The target is a bacterial response regulator receiver protein, possibly just one domain of it, and the binder is a 119-residue nanobody.

Target sequence: MEKKSILIIDDDPLTCTVIKNHLRNSMYTSTCLRKGTTASELLFRTPDDFSLIFLDRVLPDIDSSALLKSLKTHPTLRAIPVIMITANAEKSEKINAFQNGIYDLLMKPLDKKLLLLVIKRALEDSRNLVLC

Starting nanobody: QVQLAETGGGLVQPGGARTLSCAASESVSDLFLIGWYRQAPGKPRELVAEIINNGKIRYGDSLKGRFTISRDNAANTVNLQMNNLAPEDTALYYCNARDVSSDSLDDYWGQGTQVTVSS

Predicted structure:
Amino acid sequence: MEKKSILIIDDDPLTCTVIKNHLRNSMYTSTCLRKGTTASELLFRTPDDFSLIFLDRVLPDIDSSALLKSLKTHPTLRAIPVIMITANAEKSEKINAFQNGIYDLLMKPLDKKLLLLVIKRALEDSRNLVLC
Amino acid sequence: QVQLAETGGGLVQPGGARTLSCAASESVSDLFLIGWYRQAPGKPRELVAEIINNGKIRYGDSLKGRFTISRDNAANTVNLQMNNLAPEDTALYYCNARDVSSDSLDDYWGQGTQVTVSS
């Protein structure tokens, strides 16, 4: 049975470990990348491979807002829900992220029940939008 | 470093069948994807079939229906069942894998196995 594939873009290996542990024995698979440039390469090469993206607000190599914009202008990738993850965010930063097209924002540390709930909602909402 | 070894090539009669096998030095379930490409003389390399780590299978546009890819985790192989072979299927068939590390995407290729369908 095909599982939904989740891409995690975060340079902190603890974040990757936490999310993978929370998704253990779930209906989801996950892939972690530390760099936004590598993530961009993977996503643009095969845009159908992922159903959801976790995007850290701060990346070591590129501006996460620029990456988000590039995804949302792509005809296939734009449909993928992006959930931003961050250790902290001011109100203005949250507003800006939603205006740039994120589906939701989660604060670290990532709670398992909330993570699974947001994933389920994001995937359900994306499916309904595509089934027009 | 992932090493890939193809077996199962050879001469086949038109309408015949053949199974190619790819053995990997790493667990095939730990690779982001693994699959098959082919290249006929004078033509670009083209996707035949691949399995992504979430279980999704992708076939080349003209090959779906005659070719079936499967993963055998116990044998640690990825197999390509080819049916109703035609001379147009004559090509060097390559196993391909992609490993995704936190910093890079790494592509690996086998040496290839020749499938020749007599005309």
């Amino acid at each position: 049975m095909e599982k939904k594939s989740i891409l995690i873009i975060d340079d902190d290996p603890l974040t990757c470990t936490v999310i993978k542990n929370h998704l253990r024995n779930s209906m989801y698979t996950s892939t972690c990348l530390r760099k936004g440039t590598t993530a961009s390469e993977l996503l643009f090469r095969t845009p159908d491979d992922f159903s959801l993206i976790f995007l850290d607000r701060v990346l070591p190599d590129i501006d996460s807002s620029a990456l988000l914009k590039s995804l949302k202008t792509h005809p296939t990738l734009r449909a993928i829900p992006v959930i931003m993850i961050t250790a902290n965010a001011e109100k203005s930063e949250k507003i800006n992220a939603f205006q740039n097209g994120i589906y939701d924002l989660l604060m670290k540390p990532l709670d398992k029940k909330l993570l699974l709930l947001v994933i389920k909602r994001a995937l359900e909402d994306s499916r309904n939008l595509v089934l027009c | 470093q992932v090493q890939l070894a193809e077996t199962g090539g050879g001469l086949v009669q038109p309408g015949g069948a053949r199974t190619l096998s790819c053995a990997a030095s790493e667990s095939v379930s730990d690779l982001f994807l693994i699959g098959w490409y082919r290249q006929a003389p004078g033509k670009p390399r083209e996707l035949v079939a691949e399995i992504i780590n979430n279980g999704k299978i992708r076939y080349g546009d003209s090959l779906k229906g005659r070719f079936t890819i499967s993963r055998d985790n116990a044998a640690n192989t990825v197999n390509l069942q080819m049916n109703n072979l035609a001379p147009e299927d004559t090509a060097l068939y390559y196993c391909n894998a992609r490993d995704v590390s936190s910093d890079s995407l790494d592509d690996y290729w086998g040496q290839g196995t020749q499938v020749t369908v007599s005309s």

The site spans a helix (Thr38, Glu41, Leu42, Arg45), strand residues (Ser5, Thr29, Thr31 to Leu33) and loops (Met1 to Lys3, Arg34, Thr46, Asp48 to Phe50). Numbering is sequential along each chain, with no antibody scheme applied. Every structure and binding effect here comes from computation, not experiment. Each mutant is built on and compared with the parent, meaning the best design so far.

## Mutant 1: K56Q/V100R

The binder's Lys56 (CDR2) lies against target Glu2 and hydrogen bonds to the Asp48 backbone, while its Val100 (CDR3) rests on target Thr31 and Leu33. With K56Q/V100R, predicted binding drops, and no reliable pose emerges. Removing a positive charge near acidic residues could hurt, as could crowding arginine into a valine's space, but the effects can't be separated.

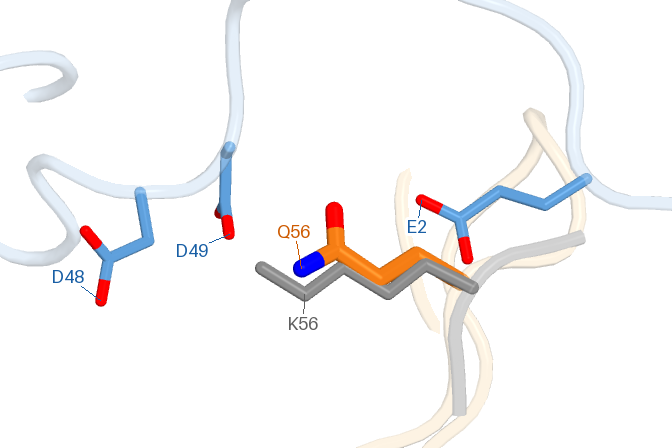
K56Q overlaid on the parent's pose near Glu2, Asp48 and Asp49, with the old side chain gray, the new one orange and target residues blue. Here and below, any dashes link polar atoms that lie close in one sampled model; the text goes by what most predictions agree on, which may be fewer bonds.

## Mutant 2: S101N

Ser101 in CDR3 only grazes target Cys32 and Leu33. Modeling suggests that S101N loosens binding relative to the parent. The mutant has no dependable pose, and such faint original contacts don't explain the loss.

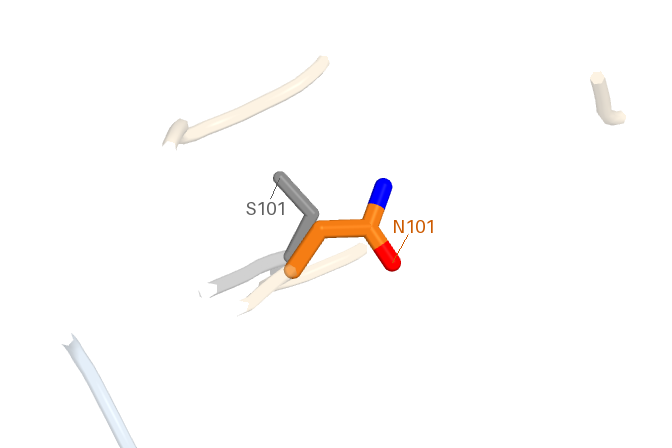
S101N, with no target residue near enough to draw.

## Mutant 3: R98S

Arg98 in CDR3 leans on target Arg45, putting two positive charges close together. Think of R98S as a predicted downgrade. Its placement on the target is uncertain, but the long arginine side chain may contribute more than the repulsion costs.

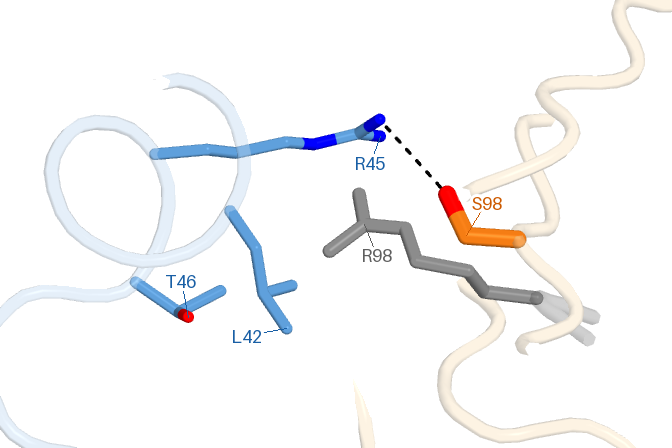
R98S beside target Leu42, Arg45 and Thr46.

## Mutant 4: R58L

Here the binder is changed by R58L, at a CDR2 arginine that forms a salt bridge with target Asp49. What follows for predicted binding is impairment, with no convincing pose. Leucine can't pair with a carboxylate, so the lost bridge is the likely cause.

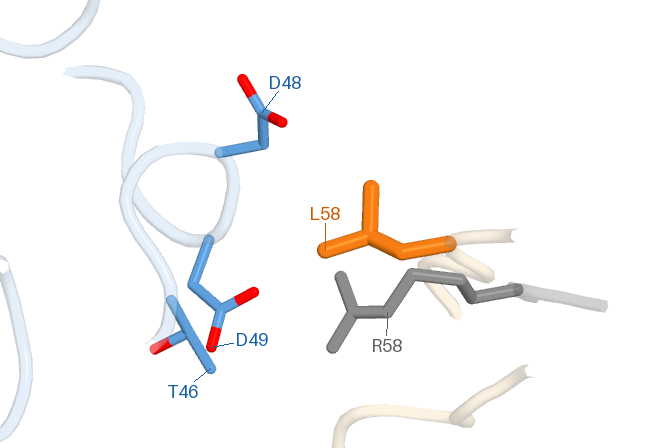
R58L beside target Thr46, Asp48 and Asp49.

## Mutant 5: S104G

Ser104 in CDR3 just brushes target Thr38. S104G is expected to lower affinity, and the complex can't be modeled with confidence. Glycine might make the loop too flexible, though the contacts offer no explanation. The starting design remains the parent.

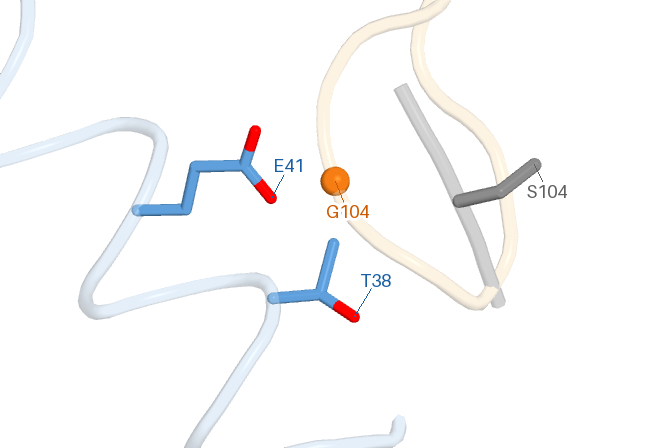
S104G overlaid on the parent's pose near target Thr38 and Glu41.

## Mutant 6: L105I

Leu105 in CDR3 sits on the target helix, against Thr38, Glu41 and Leu42. Given L105I, predicted binding rises sharply.

Isoleucine touches the same residues. Elsewhere, binder Val100 picks up target Leu42, and binder Arg98 stops leaning on Arg45. Isoleucine branches closer to the backbone than leucine, which may seat the loop better on the helix. This mutant becomes the parent.

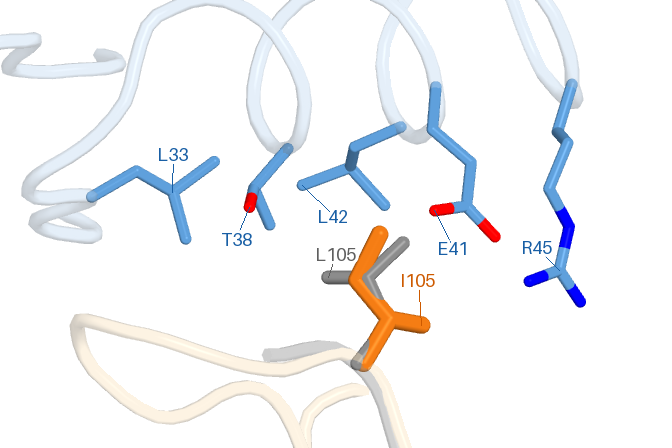
L105I beside target Leu33, Thr38, Glu41, Leu42 and Arg45.

## Mutant 7: D103Q

In the new parent, Asp103 of CDR3 lies against target Arg34 and makes a salt bridge with it. The model suggests that D103Q loosens binding greatly, leaving no trustworthy pose. Glutamine is polar but neutral, so the negative charge is probably what matters here.

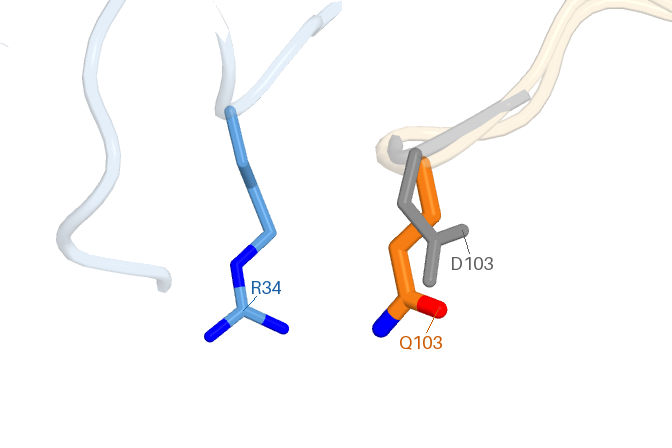
D103Q beside target Arg34.

## Mutant 8: I52L

Ile52 in CDR2 has no consistent contact with the target. Count I52L as a predicted upgrade. Leucine settles against target Asp49, presumably because moving the branch outward brings its bulk within reach of that loop. The edit is carried forward alongside L105I.

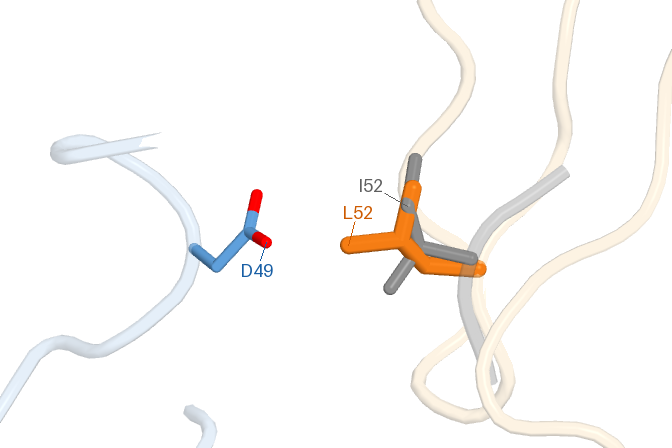
I52L beside target Asp49.

## Mutant 9: S101T

S101T changes the binder serine that skims target Cys32 and Leu33. There is essentially no net effect on predicted binding, and threonine skims the same residues. Since asparagine fared worse on an earlier parent, this position may prefer a small hydroxyl side chain. The parent is unchanged.

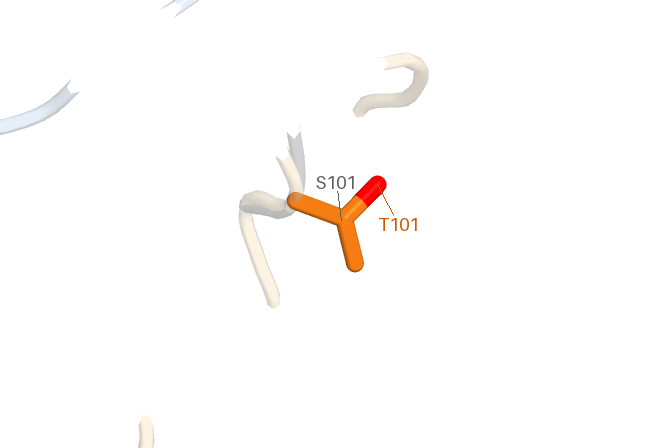
S101T, with no target residue in drawing range.

## Mutant 10: N54R

Asn54 in CDR2 nestles against target Lys3, Ser5 and Thr29, and hydrogen bonds to the Lys3 backbone through both its own backbone and its side chain. N54R is expected to lower affinity severely, and no credible pose is found. A long side chain probably can't reproduce that close fit, and positive charge beside Lys3 may add to the cost.

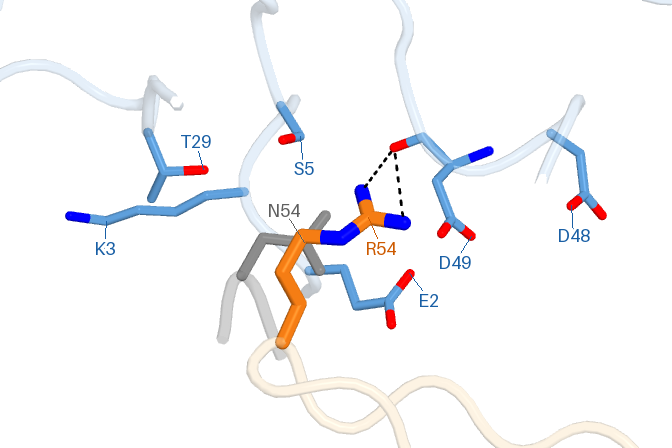
N54R among target Glu2, Lys3, Ser5, Thr29, Asp48 and Asp49.

## Mutant 11: G55F/I105L

Gly55 in CDR2 hardly reaches target Glu2, while the binder's Ile105 rests on Thr38, Glu41 and Leu42. With G55F/I105L, computed binding falls.

Phe55 lies against target Met1 and Lys3, and Leu105 keeps the helix contacts. Binder Lys56 gains a salt bridge to Asp49, Phe32 trades Asp49 for Leu42, and Val100 loses Leu42. Undoing the helpful L105I is a plausible cause, but G55F's own effect is unknown. Neither edit is kept.

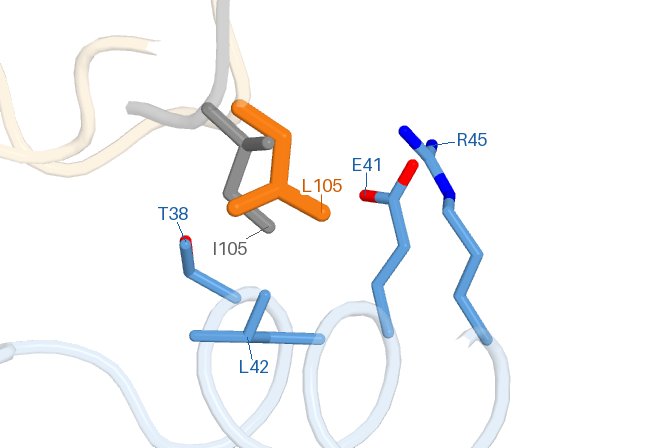
I105L beside target Thr38, Glu41, Leu42 and Arg45.

## Mutant 12: F32H/S101T

Phe32 in CDR1 sits against target Asp49 and Phe50, and the binder's Ser101 is still at the fringe by Cys32 and Leu33. The modeled complex suggests that F32H/S101T tightens binding.

His32 keeps the Phe50 contact and hydrogen bonds to Asp49, while binder Arg98 gains a hydrogen bond to Thr46. Thr101 remains peripheral. Because S101T alone was neutral on this same parent, F32H probably deserves the credit: a polar ring suits a spot between an aromatic residue and a carboxylate. Both edits enter the parent.

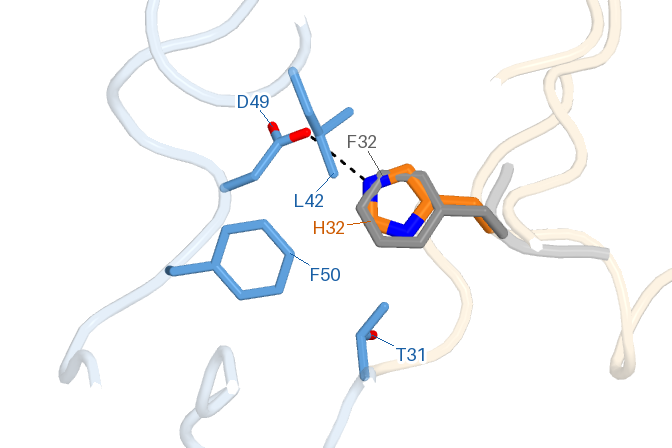
F32H beside target Thr31, Leu42, Asp49 and Phe50.

## Mutant 13: I105L

This time Ile105, still on target Thr38, Glu41 and Leu42, returns to leucine with no other edit. Think of I105L as a downgrade in predicted binding, so isoleucine stays.

Leucine holds Glu41 and Leu42 but loses Thr38, and binder Asn54 no longer presses against Lys3. Leucine did reach Thr38 in earlier designs, so isoleucine's advantage more likely lies in overall fit than in that one contact.

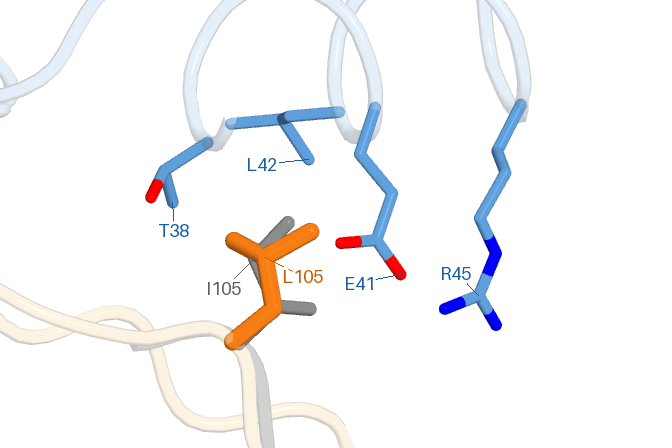
I105L beside target Thr38, Glu41, Leu42 and Arg45.

## Mutant 14: H32Y

H32Y replaces the binder histidine that hydrogen bonds to target Asp49 and touches Phe50. The modeled result is little net change in binding, and the parent keeps histidine. Tyrosine preserves both interactions and also lies against Leu42 and Asp49. Either ring apparently supplies the useful hydrogen bond, with no clear benefit from extra surface.

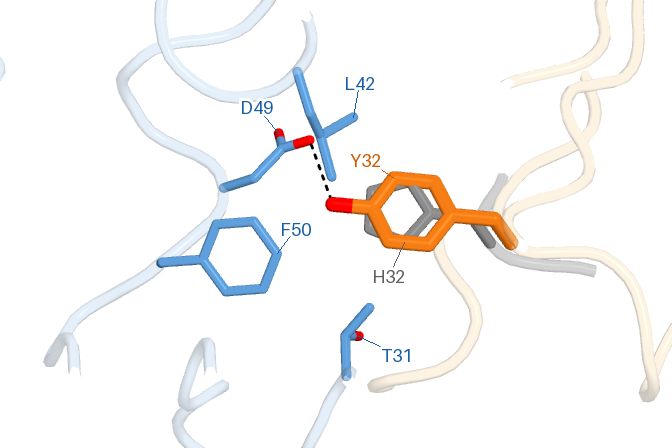
H32Y beside target Thr31, Leu42, Asp49 and Phe50.

## Mutant 15: S102W

Ser102 in CDR3 rests on target Arg34, and their backbones share a hydrogen bond. S102W is expected to leave affinity about intact, so it isn't adopted.

Tryptophan keeps the backbone bond, adds one to the Asp10 backbone, and spreads over target Asp11, Pro13, Cys32, Leu33 and Arg34. The backbone pairing may be what counts, since all that added contact yields no clear gain.

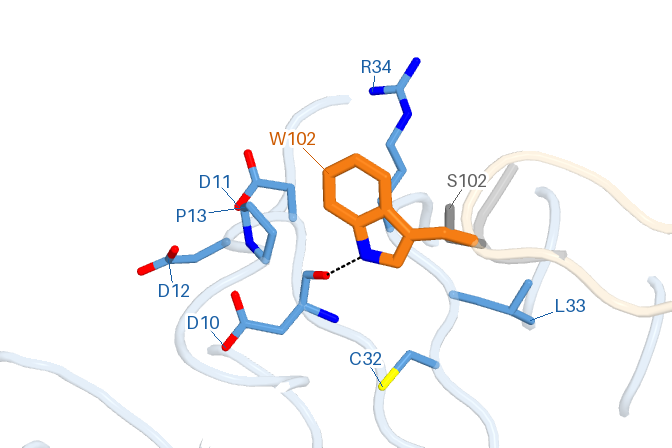
S102W among target Asp10, Asp11, Asp12, Pro13, Cys32, Leu33 and Arg34.

## Mutant 16: N54Y

The binder's Asn54 still bonds to the target's Lys3 backbone and touches Lys3, Ser5 and Thr29. Given N54Y, predicted binding drops.

Tyrosine retains Ser5 and Thr29 and hydrogen bonds to the Asp49 backbone, but the Lys3 interactions vanish, and binder Val100 loses Thr31. Together with N54R, this suggests that large side chains disrupt the close pairing with Lys3.

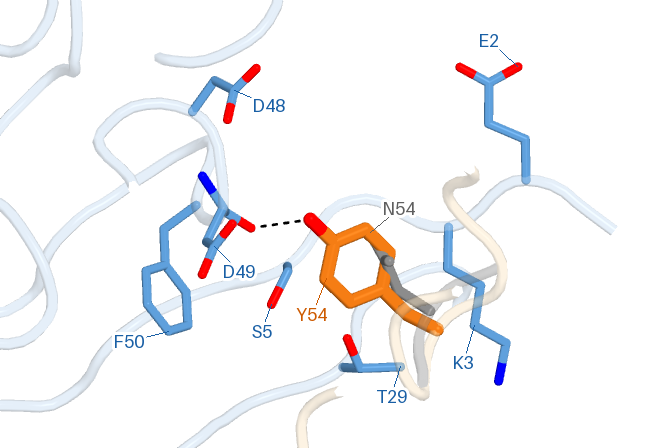
N54Y among target Glu2, Lys3, Ser5, Thr29, Asp48, Asp49 and Phe50.

## What the target wants

The best design overall is mutant 12, carrying F32H/I52L/S101T/L105I. It has a confidently modeled interface and is predicted to bind far better than the start.

Final sequence: QVQLAETGGGLVQPGGARTLSCAASESVSDLHLIGWYRQAPGKPRELVAEILNNGKIRYGDSLKGRFTISRDNAANTVNLQMNNLAPEDTALYYCNARDVTSDSIDDYWGQGTQVTVSS

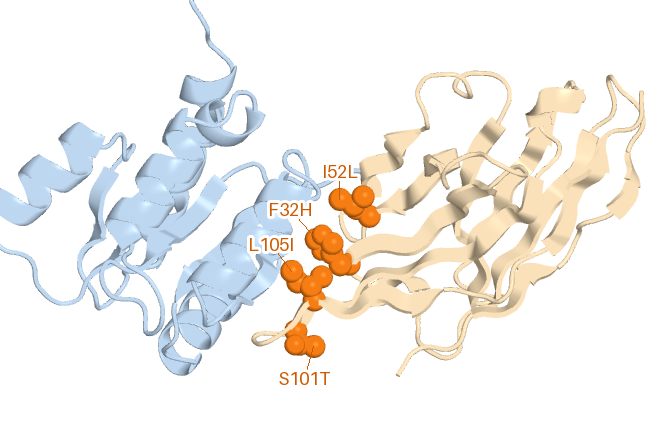
The final complex, with the target pale blue, the binder pale orange and side chains that differ from the start as orange spheres.

On the target helix, the predictions favor isoleucine over leucine at binder position 105, with Val100 nearby on Thr31 and Leu42. At the target's Asp48 to Phe50 loop, they favor leucine at 52 and a hydrogen-bonding ring, histidine or tyrosine, at 32. Against the Lys3 backbone, they favor compact asparagine at 54.

They also favor keeping complementary charges. In the final model, binder Lys56 pairs with target Asp48, Arg58 with Asp48 and Asp49, Arg98 with Asp49, and Asp103 with Arg34. Binder Asp107 pairs with Arg45, though it was never edited, and Lys56 and Val100 were only edited together.

Position 102 pairs through its backbone and tolerates tryptophan, while 101 accepts serine or threonine. The predictions argue against bulk at 54, removing the charge at 58, 98 or 103, asparagine at 101 and glycine at 104. Extra contact alone does not reliably improve modeled binding.